Our target was a polymerase beta nucleotidyltransferase domain-containing protein from the Parcubacteria group. Its binding site was a mostly helical surface, where hydrophobic side chains lay among positively charged ones.

The target sequence: MPVVFLFPAAWYYKRVEKIDKIKEKASNLAKKYDLDLLVLFGSQVSGRTHKKSDYDIGFISKHPKGLEEEIRMEFELSEDLRVGKIDLVNLKKASPLLMKSVTDNSILLYQREPTLYARFKIYALKLFIEARRLFDLREVVIQKFILKHSPR

The starting design, a minibinder of 94 residues: MRSKEEQREFIQELVEKYGLEDYAFRLVINGVDLNKLYEIAAEVADAGIDDEDEAIEEINKKLRKLGLNEDLLNDALFLAMVIWMALQEEKEAQ

Predicted starting complex, target first:
């Protein structure tokens, strides 16, 4: 007997409807602030929610956003989505590990152009691969240094 | 060149290598044939398109003909690009 998915249709419908409403609000904010990409990631996407739920939202903007602008965007998103805490992240400044995490487990909220999300994910994957190679090389160099200078 | 079975094995190896099981799951459970993604990526690679920006645009154009909703289209485009990149690496190694 094959495994039957037991989640009710109502659960699926409510999740899709919730995301569509989030996408609508995100699109309005992205247009207001001239953003290129907005994604939802973190615990809300992975389904590993705790009592303290955070909405992690990543953005890309061709034109730099200053600290005050980012605070205003975060506040407006919090109000528009009716959630108590938004963590707004500038993906251009994110580490390769964070970018890979977004690639692995995110929901697209808005993109200015149809291929931008895919382009970001490919870029993030490449950076992660390069970072892993550098970590591996560093370990080899550190081990050679330790062995070379170890007491005999 | 690859049979449909070999294409599935190729895709499976990439999915495991890069941790993309959730992409494959979402596409398959929604009726997207992963072999079709391989075929599209291979068509673009065989057309001599070596520029990544051009490849993305061509693959996206071909994928839009499948009538996928936007979320599935985004998943399909990413996975097809991973396949295309792997095919390009094969060509350069030969």
């Amino acid at each position: 007997m094959p495994v039957v998915f037991l989640f009710p249709a109502a659960w699926y419908y409510k999740r899709v409807e919730k995301i569509d409403k989030i996408k609508e609000k995100a699109s309005n904010l992205a247009k207001k602030y001239d953003l290129d990409l907005l994604v939802l990631f973190g615990s809300q996407v992975s389904g590993r929610t705790h009592k303290k739920s955070d909405y992690d939202i990543g953005f890309i903007s061709k034109h730099p956003k200053g600290l005050e602008e980012e605070i205003r965007m975060e506040f407006e998103l919090s109000e528009d989505l009716r959630v108590g805490k938004i963590d707004l992240v500038n993906l251009k400044k994110a580490s390769p590990l964070l970018m890979k995490s977004v690639t692995d487990n995110s929901i697209l909220l808005y993109q200015r152009e149809p291929t931008l999300y895919a382009r970001f994910k490919i870029y993030a994957l490449k950076l992660f691969i390069e970072a892993r190679r550098l970590f591996d090389l560093r370990e080899v160099v550190i081990q050679k240094f330790i062995l070379k200078h170890s007491p005999r | 060149m690859r049979s449909k079975e070999e294409q599935r094995e190729f895709i499976q190896e990439l999915v495991e290598k890069y941790g993309l099981e959730d992409y494959a799951f979402r596409l398959v459970i929604n009726g997207v044939d992963l072999n079709k993604l391989y075929e599209i990526a291979a068509e673009v690679a065989d057309a001599g398109i070596d520029d990544e920006d051009e490849a993305i645009e061509e693959i996206n154009k071909k994928l839009r003909k499948l009538g996928l909703n936007e979320d599935l289209l985004n998943d399909a485009l990413f996975l097809a690009m991973v396949i295309w990149m792997a095919l390009q690496e094969e060509k350069e190694a030969q």

All structures and rankings here came from predictions of the interface, and none was tested by experiment.

At the outset, the binder's fifth helix lay across Ala118, Lys121 and Ile122 of the target. Its fourth helix presented acidic side chains to the target's Arg119 and Lys126, while tyrosines from its first and second helices reached target Lys100 and Thr103. Each step made substitutions in the best binder so far, which we'll call the reference, and was compared with it.

## Step 1: Y18M/Y23W/L77I

In the starting binder, Tyr18 rested on target Leu125 and Ile129 and had a backbone hydrogen bond with Lys100. The binder's Tyr23 hydrogen-bonded to target Lys121 and the Thr103 backbone, and its Leu77 touched target Thr115 and Ala118.

With Y18M/Y23W/L77I, the design ranked about the same, and the reference stayed. The binder shifted, with methionine keeping only target Ile129 and isoleucine only Ala118. Tryptophan retained the backbone bond and spread over target Thr103 through Ser106 and Lys121, while binder Asp75 gained a salt bridge to that lysine. Gains may have offset losses.

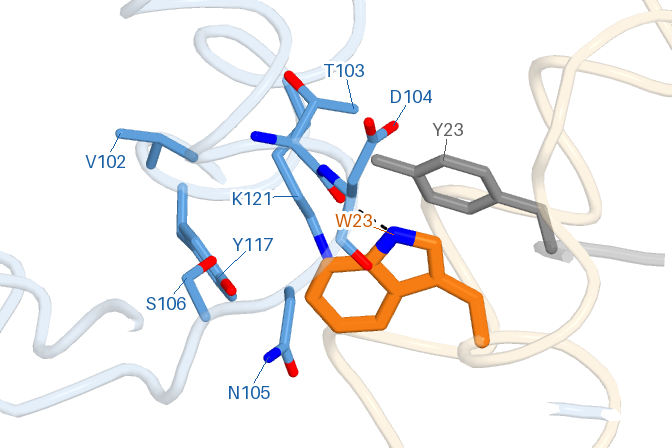
Y23W, with the old side chain in gray, the new one in orange, and target residues including Thr103, Asp104 and Lys121 in blue. Throughout, dashed lines are the polar contacts of just the one model drawn; some don't hold up in repeat predictions, and the text doesn't count them.

## Step 2: I56R

Ile56, on the binder's fourth helix, sat against target Thr115 and Arg119. I56R put a long, positively charged side chain there.

This ranked far worse and was dropped. The binder could no longer be placed reliably on the target, so there were no new contacts to read. Plausibly, arginine was both crowded and repelled beside the target's own Arg119.

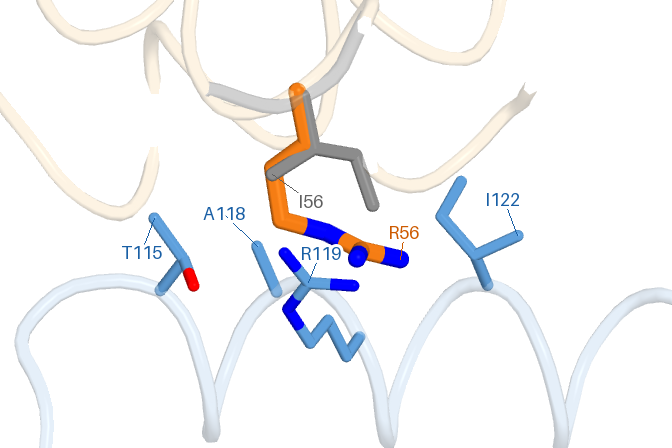
I56R, overlaid on the reference pose, with target Thr115, Ala118, Arg119 and Ile122.

## Step 3: E52W

On the same binder helix, Glu52 formed a salt bridge with target Lys126. E52W exchanged the acid for a large aromatic ring.

The variant ranked worse and was set aside. Tryptophan settled against target Arg119 and Ile122, but the salt bridge was gone, as was binder Phe25's contact with target Phe5. The added hydrophobic surface apparently did not make up for the charge pair.

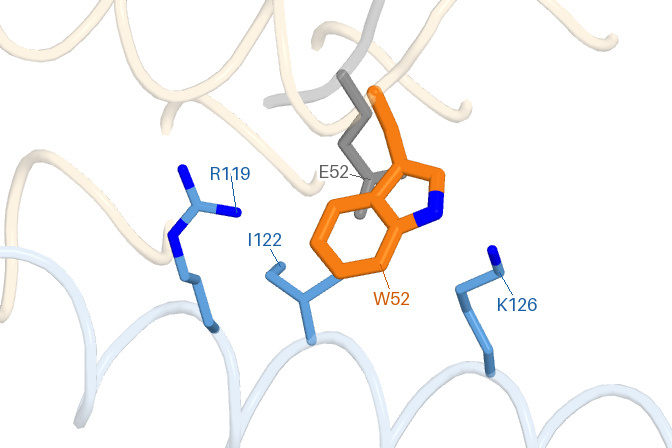
E52W beside target Arg119, Ile122 and Lys126.

## Step 4: I29L/L77Q/F78Y

Ile29, in the binder's second helix, had no lasting contact with the target. On its fifth helix, Leu77 met target Thr115 and Ala118, and neighboring Phe78 lay against target Thr103, Lys121 and Ile122.

Together, I29L/L77Q/F78Y ranked worse, leaving the reference unchanged. Binder Leu29 stayed off the interface, glutamine touched only target Ala118, and the new tyrosine lost target Thr103. Binder Tyr23 also gave up its hydrogen bond to target Lys121. A polar amide may have been a poor partner for alanine's methyl group, though this step could not single it out.

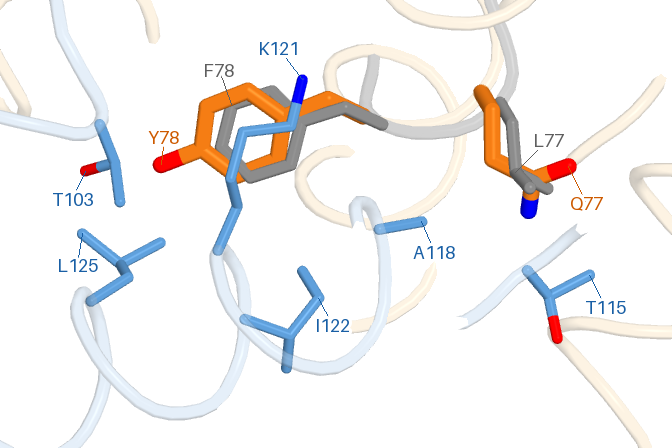
L77Q/F78Y among target Thr103, Thr115, Ala118, Lys121 and Ile122.

## Step 5: D71E

Asp71, on the binder's fifth helix, paired with target Lys23. D71E lengthened the side chain by one carbon.

The ranking hardly moved, and aspartate stayed. Glutamate made the same salt bridge, suggesting that the flexible lysine could accommodate either length.

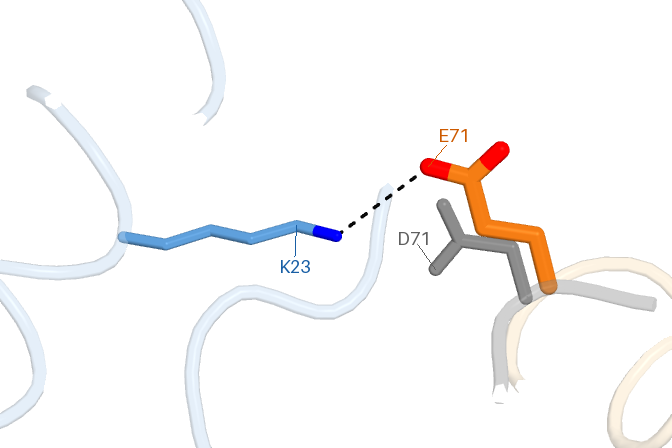
D71E and target Lys23.

## Step 6: E70A

Next door, binder Glu70 had no consistent partner on the target. E70A trimmed it to a methyl group.

This design ranked level with the reference and was not adopted. Alanine found no partner either, which probably explains the tolerance. Farther away, binder Lys17 gained a backbone hydrogen bond with target Arg132, and binder Phe25 left target Phe5.

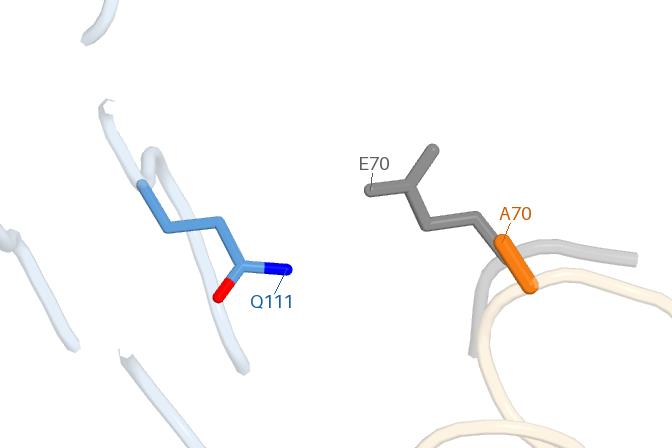
E70A with target Gln111.

## Step 7: R64A/L77M/V82M

The binder's Arg64, on the fourth helix, only grazed target Pro114. On the fifth, its Val82 brushed target Leu125 and Ile122, and its Leu77 sat on target Thr115 and Ala118.

R64A/L77M/V82M ranked far worse and was discarded. In the binder, Ala64 made no stable contact, Met77 kept only target Ala118, and Met82 reached target Leu125. Hydrogen bonds disappeared between binder Tyr18 and target Lys100, and between binder Glu57 and target Thr115. The longer methionines may have disturbed how the helices sat, but the three effects could not be separated.

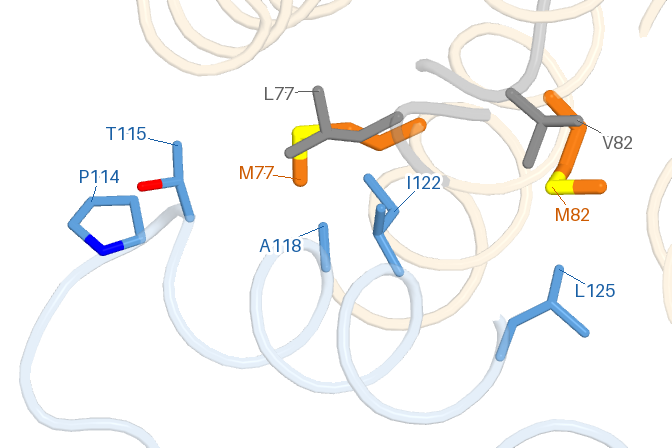
L77M/V82M facing target Thr115, Ala118, Ile122 and Leu125.

## Step 8: L77F

Here binder Leu77 changed alone. L77F offered target Thr115 and Ala118 an aromatic ring where they had touched a branched chain.

The design ranked far worse, so leucine remained. Phenylalanine touched the same residues, but binder Glu57 lost its hydrogen bond to target Thr115, and binder Phe25 came away from target Phe5. The likely lesson is that this spot had little room for a bulkier group, even a hydrophobic one.

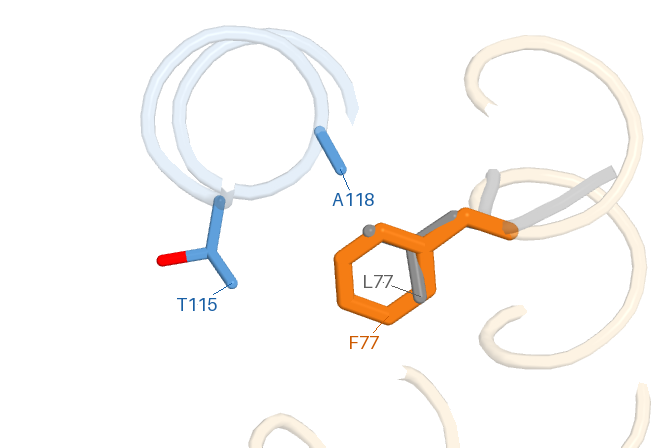
L77F against target Thr115 and Ala118.

## Step 9: D53N

Asp53, on the binder's fourth helix, made a salt bridge with target Arg119. D53N preserved its shape and removed its charge.

The ranking was essentially unchanged, and the reference stood. Asparagine hydrogen-bonded to the same arginine, and among other small rearrangements, target Lys121 traded its bond with binder Tyr23 for a salt bridge with binder Asp75. The charge was perhaps dispensable because binder Glu57 still paired with target Arg119.

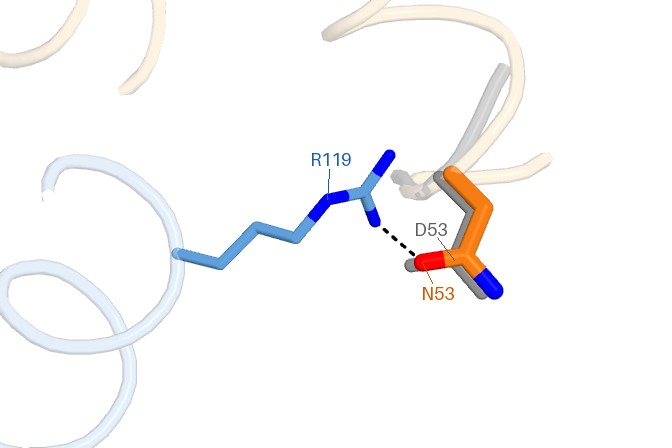
D53N and target Arg119.

## Step 10: N60H

Farther along the fourth helix, binder Asn60 touched target Thr115. N60H replaced its amide with an imidazole ring.

This ranked better and became the new reference. Histidine kept the threonine contact and extended to Pro114, in the adjoining target loop. Flat rings often lie favorably against proline, which may explain the gain.

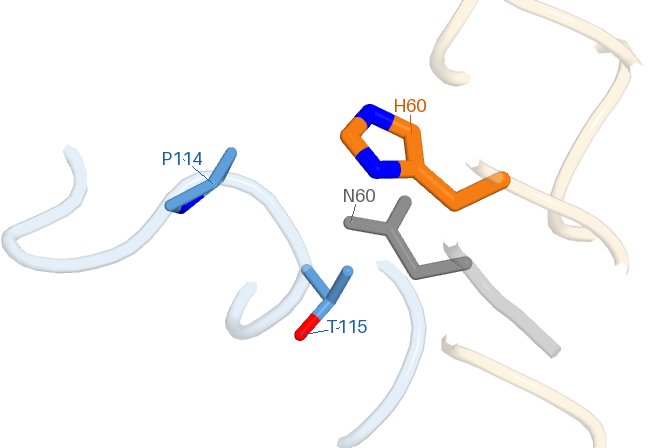
N60H beside target Pro114 and Thr115.

## Step 11: R8N

Arg8, in the binder's first helix, made no persistent contact with the target. R8N made it shorter and neutral.

The result ranked alongside the new reference and was not kept. Asparagine did not engage the target either, so the position probably contributed little.

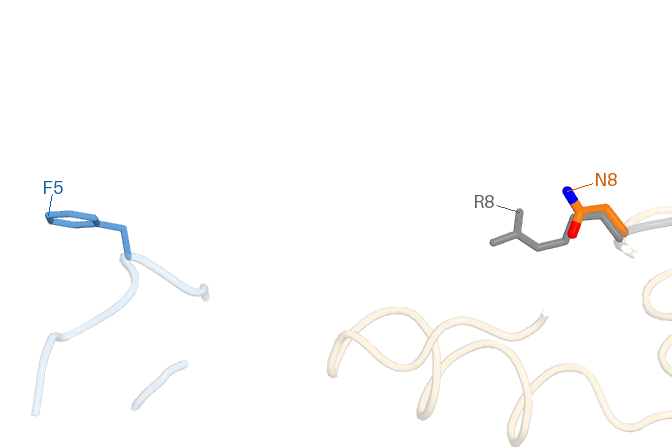
R8N with target Phe5.

## Step 12: V15W/Y23S/F78W

Val15, in the binder's first helix, lay off the interface. Binder Tyr23 leaned on and hydrogen-bonded to target Thr103 and Lys121, while binder Phe78 touched target Lys121 and Ile122.

V15W/Y23S/F78W ranked about equal to the reference, which was retained. The binder moved on the target, and serine scarcely reached target Lys121. However, binder Trp78 added target Leu125, and binder Trp15 found target Val3. This new packing may have compensated for the missing tyrosine.

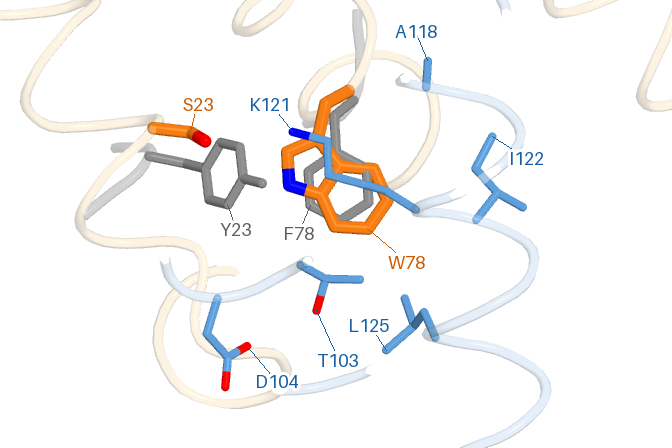
Y23S/F78W with target Thr103, Lys121, Ile122 and Leu125.

## Step 13: Q12N/E21D/E52K

Neither Gln12 nor Glu21, in the binder's first and second helices, had a regular target partner, whereas its Glu52 paired with target Lys126. Q12N/E21D/E52K shortened the first two and reversed the charge of the third.

The combination ranked worse and went no further. The shortened residues remained uninvolved, and binder Lys52 now sat close to target Lys126. Losing that charge pair was the likeliest cause, in agreement with E52W, although the reversal was not tested alone.

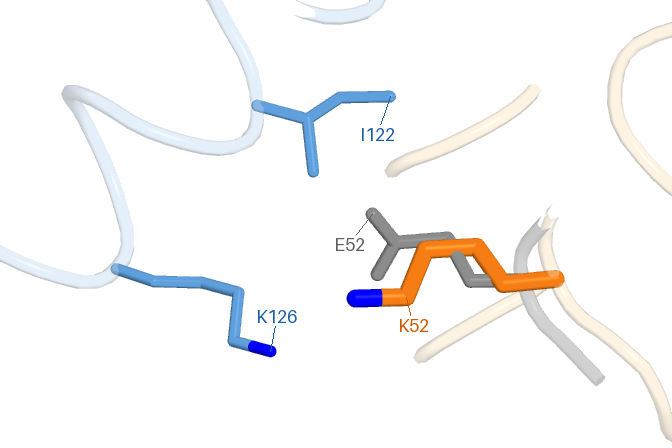
E52K near target Ile122 and Lys126.

## Step 14: F78Y

Binder Phe78 rested on target Lys121 and Ile122. F78Y, this time by itself, added a hydroxyl to the ring.

It ranked neither better nor worse, and phenylalanine stayed. Tyrosine held the same contacts, presumably through the shared ring. That pointed toward L77Q as the trouble in step 4, though the reference had since changed.

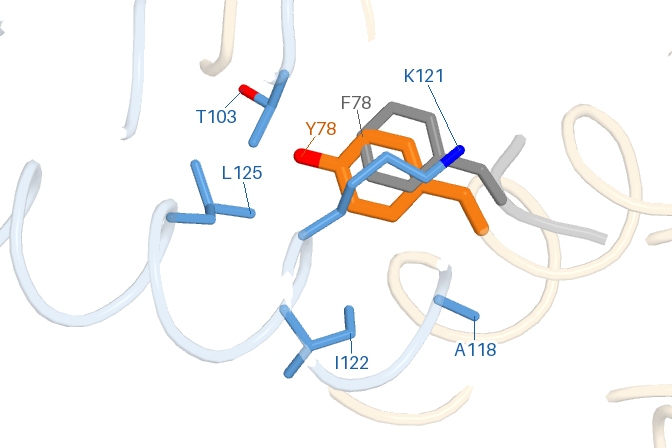
F78Y among target Thr103, Lys121, Ile122 and Leu125.

## Step 15: I29E/L34I/H60Y

Ile29 and Leu34, in the binder's second and third helices, had no sustained target contacts. Its His60 lay on target Pro114 and Thr115.

I29E/L34I/H60Y ranked better, and all three substitutions passed into the reference. Binder Glu29 and Ile34 stayed off the interface, and tyrosine touched the same residues as histidine, so the contacts alone did not explain the gain. A larger ring may have covered the proline more fully, but the other substitutions could also have contributed.

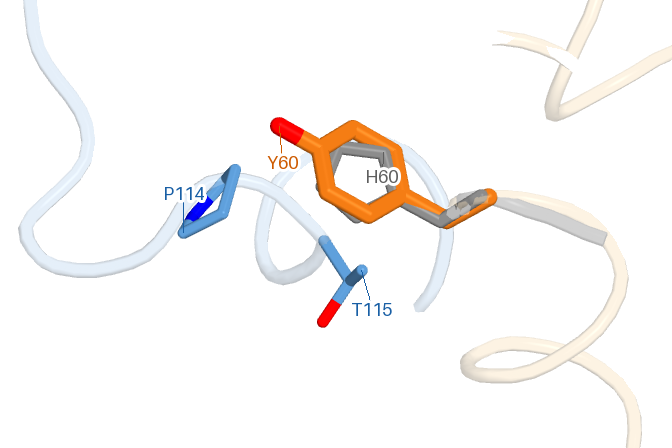
H60Y against target Pro114 and Thr115.

## Step 16: E29M/E57L/Y60V

Binder Glu29 had no target partner. Binder Glu57 hydrogen-bonded to target Thr115 and paired with Arg119, while binder Tyr60 covered target Pro114 and Thr115. E29M/E57L/Y60V made all three nonpolar.

The design ranked far worse and was rejected. Methionine remained out of contact, leucine only skimmed target Arg119, and valine hardly reached target Thr115. Binder Ile56 also lost target Ala118, and binder Phe78 lost target Thr103. Removing the polar bonds and the ring together probably loosened the fourth helix in the model, though their shares were unresolved.

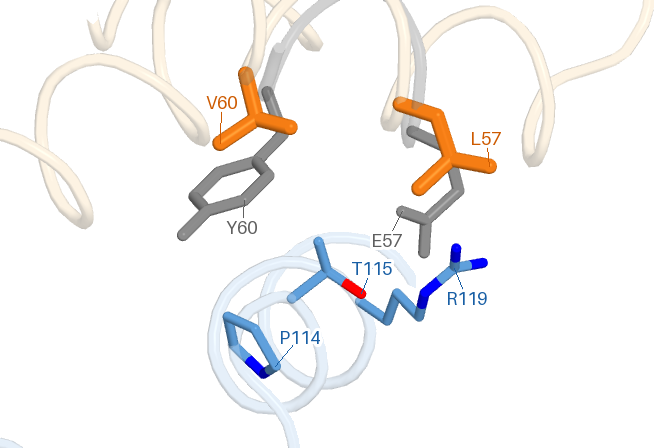
E57L/Y60V with target Pro114, Thr115 and Arg119.

## The best design and what the target favored

The best design came from step 15 and carried I29E/L34I/N60Y relative to the start. It ranked far better than the starting binder, and its interface was predicted with confidence.

Its sequence: MRSKEEQREFIQELVEKYGLEDYAFRLVENGVDINKLYEIAAEVADAGIDDEDEAIEEIYKKLRKLGLNEDLLNDALFLAMVIWMALQEEKEAQ

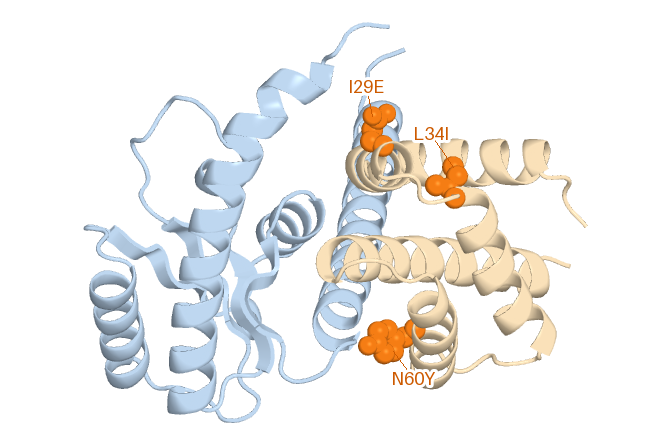
The final complex, with the target in pale blue, the binder in pale orange and the I29E/L34I/N60Y side chains as orange spheres.

The predictions favored a hydrophobic center, with binder Ile56, Leu77, Phe78, Met81 and Met85 gathered around target Ala118 and Ile122. Leucine suited binder position 77, while position 78 accepted phenylalanine or tyrosine. Both improvements placed an aromatic ring at binder position 60, against target Pro114 and Thr115.

Around that center, they favored acids facing the target's positive charges: binder Glu52 for target Lys126 and, less directly tested, binder Glu57 for target Arg119 and Thr115. Either acid served at binder position 71, and a neutral amide sufficed at 53. The binder's Tyr18 and Tyr23 extended the interface, but were replaceable in combinations that shifted the pose.

What the predictions disfavored was arginine at binder position 56, a bulky ring at 77, loss of the acid at 52, and a combination that put aliphatic side chains at both 57 and 60.